Design review: a minibinder against an RimJ/RimL-family protein N-acetyltransferase from Bacteroidota

The target is a protein N-acetyltransferase of the RimJ/RimL family, from Bacteroidota; the sequence used may be a single domain of it.

Target sequence: MIITGEKFVLRPFTMQDVPAVAKYANNKAIADNLRDVFPHPYSEQDAEEFIRYMTIQSEPMTHFAIDIDGEAVGTIGIFLKSDVYRKNAEIGYWLAEPFWGKGIITEVIKLIVAYAFATFDLVRIYAEPFATNVGSIRALEKAGFVREALLRQAAIKNDVLLDSTIYARLKP

Starting design: MNEEKLEEFAYMMAYRVLQVKYGKDTDEGLNEDEVEKVFEKLKADPEEYFGGHASAKQLLKLLE

Predicted starting complex, target first:
Amino acid sequence: MIITGEKFVLRPFTMQDVPAVAKYANNKAIADNLRDVFPHPYSEQDAEEFIRYMTIQSEPMTHFAIDIDGEAVGTIGIFLKSDVYRKNAEIGYWLAEPFWGKGIITEVIKLIVAYAFATFDLVRIYAEPFATNVGSIRALEKAGFVREALLRQAAIKNDVLLDSTIYARLKP
Amino acid sequence: MNEEKLEEFAYMMAYRVLQVKYGKDTDEGLNEDEVEKVFEKLKADPEEYFGGHASAKQLLKLLE
């Protein structure tokens, strides 16, 4: 399955993406905005392990490579919830630093939200950026997400306590 | 998700986690009971351990 944006394509990962992902994900500015499960330094083995998992997903797809000019320059994923939260999904994403500030991630989020509501039985999609991640917060706001919470001192990253946030968008 | 492929992946990751733990490049000499314990934990909640990112070195940190 492929979703086409103005400057990118959302597509399945392939193992040919390992070198590009390893190159672009090896960036501390990216890692500092993500949970510690995202490694830094980021190796080719880290990319191989991640992409191998992504290749075993079935349809309907929940995880996409962000392709610009034939390279995987980032990813966006839909994390479906279970039990009483089964009408919810969380989204998570990163984009290679050279492509920041160009409106790309905003359009990615909009397309994934539309796809997720059309494909899965959801009423709410949310994200949990650190409060310091102003780029992600701005993109979420432009994509129609509304802040629901400020979670004071909820995370520790690089030995520094950080606030986290919850941004959500409801099905129209 | 293909259950058979998921089990194969989880086993591979369990071995890689223990390779990281013991500083090894191969599966040779790894304790099979320890591998099974790691595998069972990873298999029980694959989206928790692999969905955001799948990395044997980071998984070792989470499991310790």

Everything reported here is computed: the structures are predicted, and each verdict comes from a structure prediction model's score for the interface, with no assay behind it.

The first replacement was K5P. What it produced, where the target is concerned, was essentially unaltered predicted binding, so the starting design stayed the incumbent. Binder K5 sits in the first helix, where its side chain lay against target I56. The proline kept that contact. Elsewhere, binder H53 no longer rested on target D46. A likely reason for the small effect is that the contact with I56 is nonpolar, and proline can supply that as well as the carbon chain of lysine; the positive charge had no partner to lose.

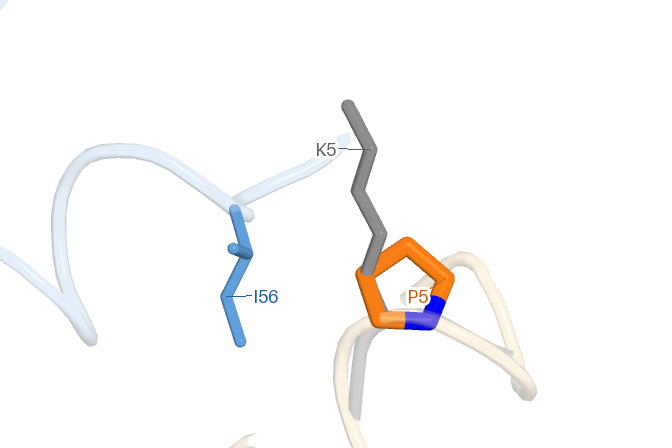
K5P in close-up, with the old side chain in gray, the new one in orange and target residue I56 in blue. The close-ups each come from a single predicted structure, whose polar contacts are dashed; the discussion ignores those that don't recur across predictions.

The next design carried A10L. With it, predicted binding came out stronger than for the incumbent, and A10L was carried forward. Position 10 is in the first helix, yet neither the alanine nor the leucine had a steady contact with the target. The differences lay elsewhere: binder L6 now also rested on target Y53, binder E47 touched H63, and binder H53 hydrogen-bonded to W94. In exchange, H53 left P39 and D46, and a backbone hydrogen bond from binder A54 to target F50 was lost. The larger nonpolar side chain may have acted indirectly, but the contacts do not establish how.

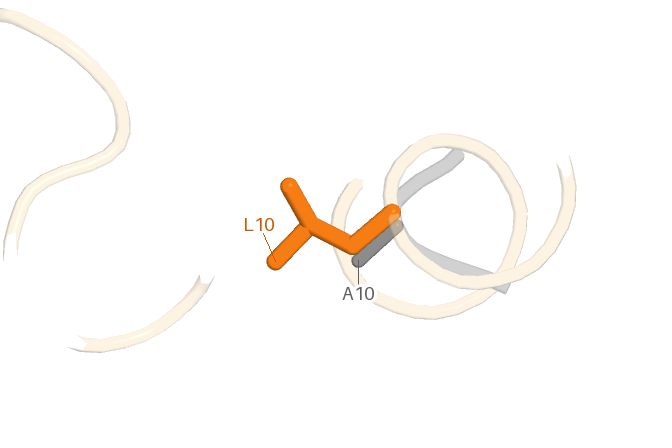
A10L in close-up, with no target residue near enough to be drawn.

D45N followed, in the loop before the third helix. In the binder, this replacement is expected to leave affinity for the target intact, and the incumbent stood. Neither aspartate nor asparagine had a steady partner on the target, and the only recorded change was that neighboring E47 moved off target H63. Removing a negative charge probably matters little where no target residue is close enough to feel it strongly.

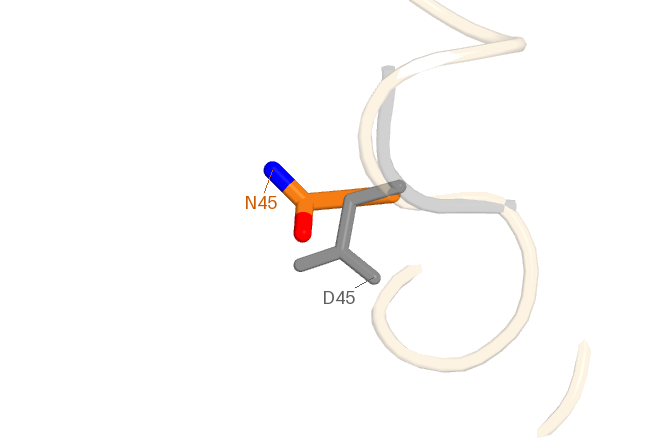
D45N in close-up, with no target residue near enough to be drawn.

R16F came next, in the first helix. It left the binder's predicted hold on the target much looser than the incumbent's, and was dropped. In the incumbent, R16 formed salt bridges with target E48 and E49 and lay along E49, although target R52, another positive charge, was close by. For the phenylalanine variant the model settled on no trustworthy placement, so its contacts cannot be read. The plausible inference is that an uncharged aromatic ring cannot answer two acidic residues.

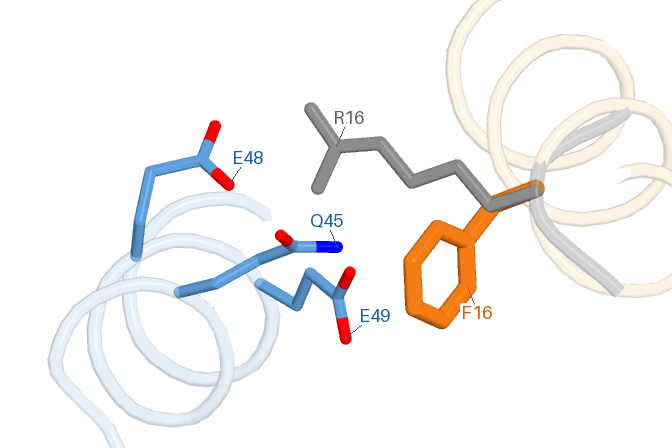
R16F laid onto the earlier design's pose, with target residues Q45, E48 and E49.

At position 53, in the loop ahead of the fourth helix, the replacement was H53Q. Binding strength for this variant seemed lower than for the incumbent, by prediction, so histidine was retained. H53 had rested against target F38, Y42, F50 and W94, with hydrogen bonds to Y42 and W94. Glutamine kept everything except the W94 contacts, while binder A56 gained a backbone hydrogen bond to target E49. Glutamine is polar but not aromatic, which may make it a poorer partner for a pocket this rich in rings.

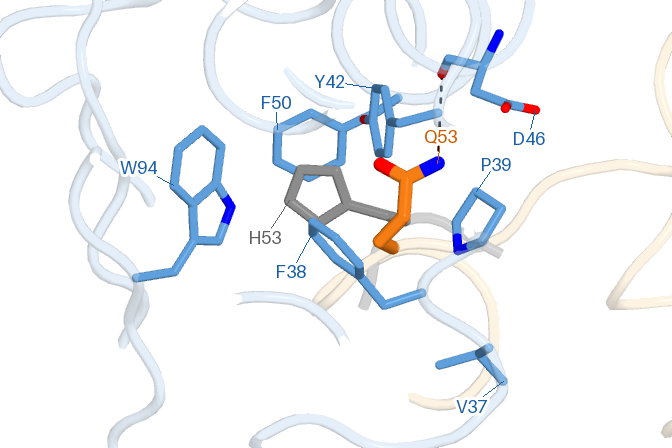
H53Q in close-up, with target residues V37, F38, P39, Y42, D46, F50 and W94.

The design with R16K returned to the first helix. What R16K produced, where the target is concerned, was predicted binding about equal to the incumbent's, and the incumbent was left unchanged. Lysine kept a salt bridge with target E49 but lost the one with E48, along with arginine's packing and its closeness to target R52. The retained positive charge is probably what counted.

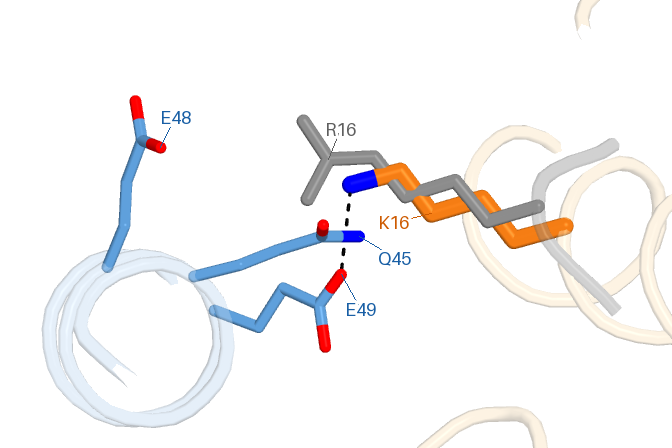
R16K in close-up, with target residues Q45, E48 and E49.

G52R altered the end of the third helix. With G52R, predicted binding came out stronger than for the incumbent, and the arginine joined A10L in the new incumbent. The glycine had made only slight contact with target V37 and F38. The arginine formed a salt bridge with target E90 and lay against R35 and F79, despite sitting near the like charges of R35 and K81. Binder E48 also gained a salt bridge with K81, though it came close to the like-charged E90, and binder E47 left H63. The new pairing with E90 is a reasonable explanation for the gain, with the accompanying shifts perhaps contributing.

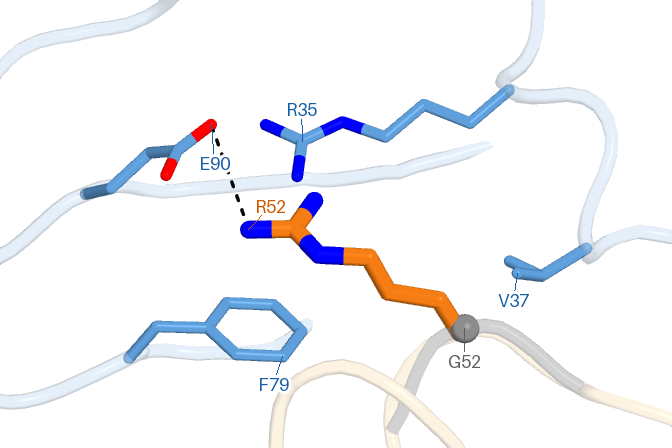
G52R in close-up, with target residues R35, V37, F79 and E90.

Q58T was tried in the fourth helix. In the binder, it is expected to raise affinity for the target, and it too was carried forward. The glutamine side chain had hydrogen-bonded to the backbone of target D36 while resting on V37 and P39. Threonine kept both of those packing contacts and hydrogen-bonded to the backbone of V37 instead. Elsewhere, binder E47 now touched H63 and F79 but no longer packed against Y53, binder P46 also left Y53, and binder S55 rested on D46. Threonine's compact mix of a hydroxyl and a methyl group may suit this spot, though the distant changes could account for part of the gain.

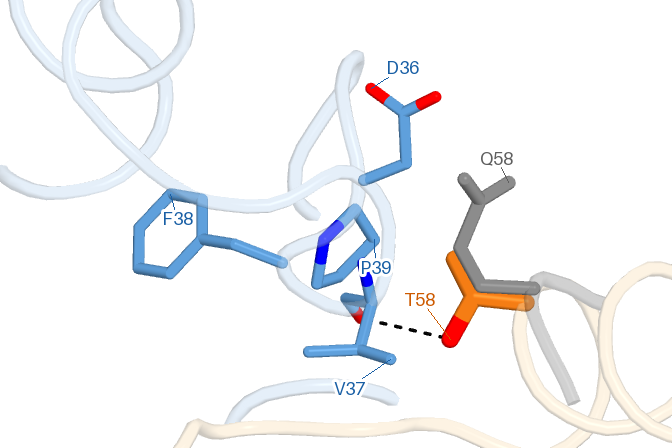
Q58T in close-up, with target residues D36, V37, F38 and P39.

H53W brought a larger ring to the loop position already tried with glutamine. It left the binder's predicted hold on the target looser than the incumbent's, and was not kept. Tryptophan touched more of the target than histidine did: L34, F38, F50, T75, G92, Y93 and W94. It lost the hydrogen bonds to Y42 and W94, however, and binder E48 gave up its salt bridge with K81 and its closeness to E90. Binder K57 gained contact with P39. More aromatic surface apparently did not make up for the lost polar contacts.

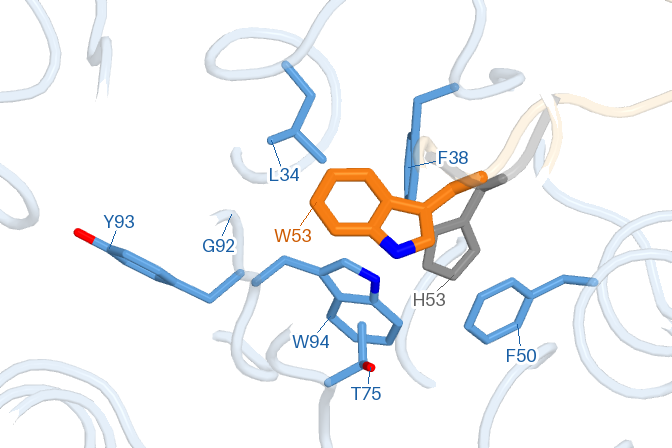
H53W in close-up, with target residues L34, F38, F50, T75, G92, Y93 and W94.

S55W changed the loop residue just before the fourth helix. Binding strength for the S55W variant seemed far lower than for the incumbent, by prediction, and serine was kept. S55 had hydrogen-bonded to target D46 and rested against it. With tryptophan, the model offered no placement worth trusting, so there are no new contacts to compare. A bulky, mostly nonpolar side chain is probably a poor substitute for a small polar one beside an acidic residue.

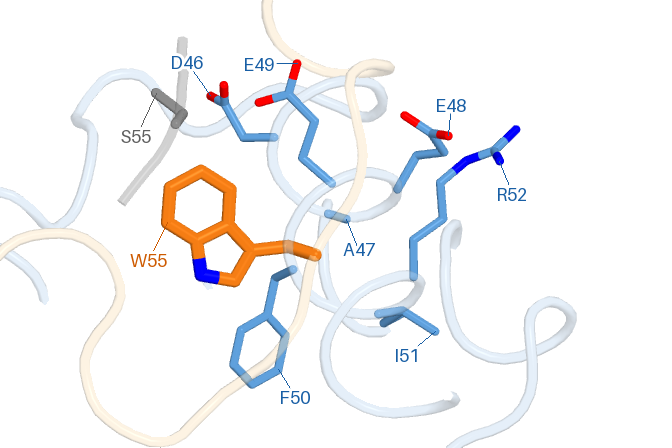
S55W laid onto the earlier design's pose, with target residues D46, A47, E48, E49, F50, I51 and R52.

E48D shortened an acidic side chain in the binder's third helix. What it produced, where the target is concerned, was predicted binding much like the incumbent's, which therefore stood. Binder E48 had formed salt bridges with target R35 and K81 while sitting close to the like-charged E90. Aspartate kept only the bridge to R35 and was no longer near E90; binder M1 also left Q57. Losing one attraction along with one repulsion may have roughly balanced out.

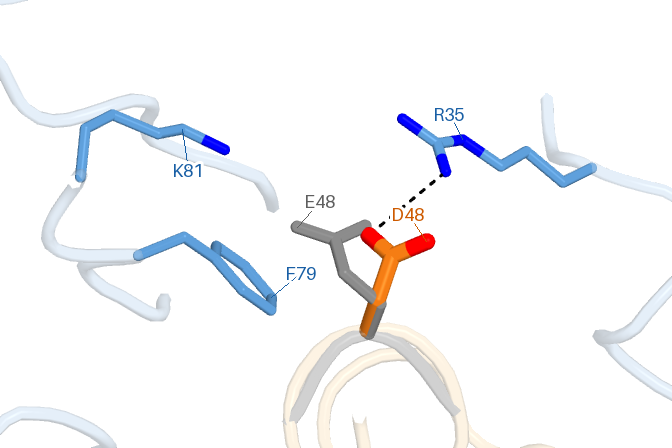
E48D in close-up, with target residues R35, F79 and K81.

E48G removed the same side chain altogether. With this replacement, predicted binding came out about equal to the incumbent's, so nothing was carried forward. Glycine had no steady contact with the target, and both salt bridges were gone. Binder R52 was no longer close to target K81, and binder E47 gained a hydrogen bond from its backbone to Y53. The result suggests that the favorable and unfavorable charges around binder E48 largely cancel.

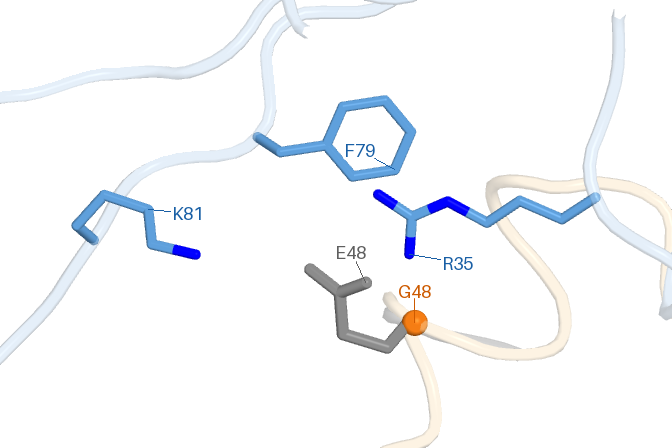
E48G in close-up, with target residues R35, F79 and K81.

F9N replaced an aromatic residue in the first helix. In the binder, it is expected to lower affinity for the target, and phenylalanine was retained. F9 had rested on target E49, R52 and Y53. Asparagine made only slight contact with R52, Y53 and I56. Binder E47 packed against Y53 again but left H63 and F79, and binder R16 lost its salt bridge with target E48. A small polar side chain probably cannot replace the nonpolar surface of the ring.

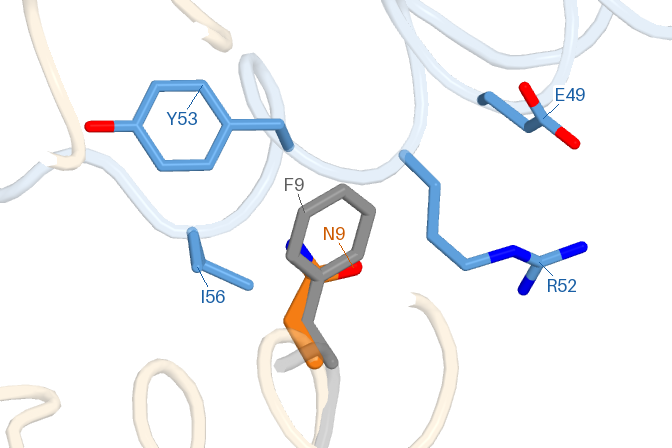
F9N in close-up, with target residues E49, R52, Y53 and I56.

F9E put a negative charge at the same position. It left the binder's predicted hold on the target looser than the incumbent's, and was set aside. Glutamate did form a salt bridge with target R52 and lie against it, but the contacts with E49 and Y53 disappeared. Binder R16 also lost its bridge with target E48, its packing on E49 and its closeness to R52, while binder E47 gained contact with Y53. One new ion pair evidently did not compensate for the lost aromatic side chain.

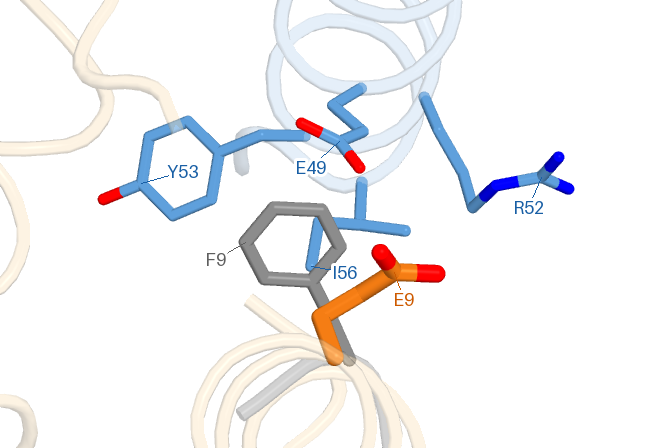
F9E in close-up, with target residues E49, R52, Y53 and I56.

H53S tested a small polar side chain in the loop. Binding strength for the H53S variant seemed far lower than for the incumbent, by prediction, and histidine stayed. Serine lost every contact H53 had made with F38, Y42, F50 and W94, and touched only target Q45. The damage extended to the first helix, where binder F9 left E49 and binder R16 lost its bridge with E48 and its packing on E49. Serine is probably too small, and lacks the ring, to fill histidine's place.

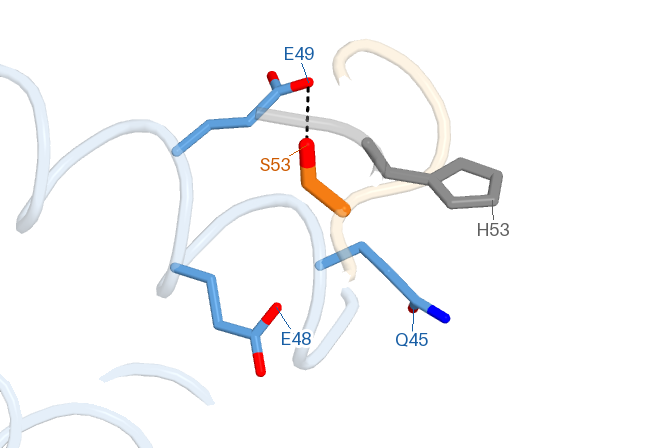
H53S, with the old binder laid onto the new pose, and target residues Q45, E48 and E49.

A56N enlarged a small residue in the fourth helix. What it produced, where the target is concerned, was weaker predicted binding, and alanine was kept. The backbone of A56 had hydrogen-bonded to target E49. That bond was absent with asparagine, which only grazed Q45 and E49. Binder P46 and E47 gained contact with Y53, while E47 left H63 and F79. The larger side chain may have kept the backbone from its partner.

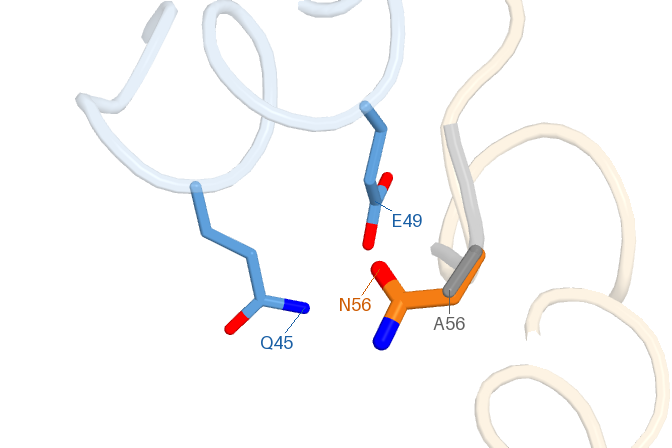
A56N in close-up, with target residues Q45 and E49.

R16Q kept a polar side chain in the first helix but removed its charge. With R16Q, predicted binding came out weaker than for the incumbent, and arginine was retained. Glutamine made only slight contact with target Q45 and E49, and neither salt bridge survived. Binder F9 also left E49, while E47 gained Y53 and lost H63 and F79. Polarity without a positive charge seems insufficient beside these acidic residues.

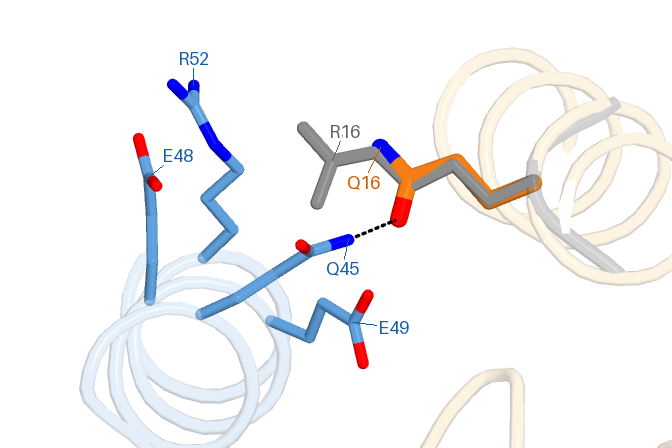
R16Q in close-up, with target residues Q45, E48, E49 and R52.

The overall best is the incumbent carrying A10L/G52R/Q58T, with predicted binding far stronger than that of the starting design.

Final design: MNEEKLEEFLYMMAYRVLQVKYGKDTDEGLNEDEVEKVFEKLKADPEEYFGRHASAKTLLKLLE

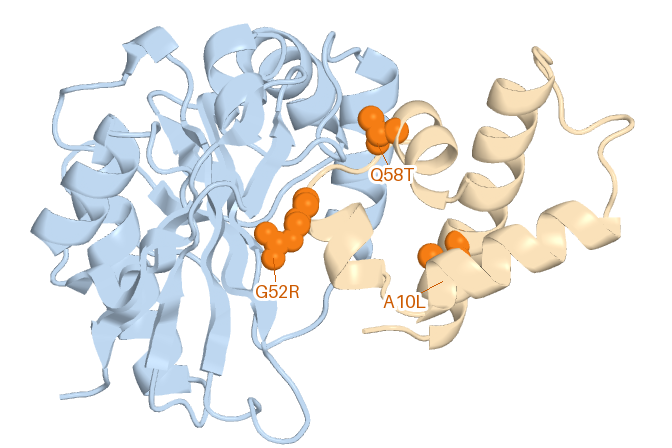
The whole final complex, with the target in pale blue, the binder in pale orange and the side chains that differ from the start as orange spheres.

For this target, the predictions favor a positive charge at binder position 16, facing target E48 and E49. Arginine and lysine scored about alike, glutamine was worse and phenylalanine much worse. Position 9 favors a nonpolar aromatic side chain against target E49, R52 and Y53; neither a small polar residue nor an acidic one replaced phenylalanine, even when the acid paired with R52.

Position 53 favors histidine, which combines a ring with hydrogen bonds to Y42 and W94 in the pocket that also includes F38 and F50. Glutamine lacked the ring, tryptophan lost the hydrogen bonds, and serine lost nearly everything. Nearby, the predictions favor keeping position 55 small and polar beside D46, and position 56 small so that its backbone can reach E49. Each rests on a single replacement.

At position 52, an arginine that can pair with E90 is favored over glycine, despite the positive charges nearby. At position 58, threonine is favored over glutamine, keeping contact with V37 and P39 and a side-chain hydrogen bond to the target's backbone. Leucine at position 10 also helped, for reasons the contacts leave open. Positions 5, 45 and 48 tolerated the changes tried, so they offer some freedom. Binder M1, L6, M12, M13 and K57 also touch the target but were never varied, so their importance remains untested.

What to avoid, on these predictions, is removing the positive charge at 16, losing the aromatic ring at 9, trading away either half of histidine's character at 53, or adding bulk at 55 and 56.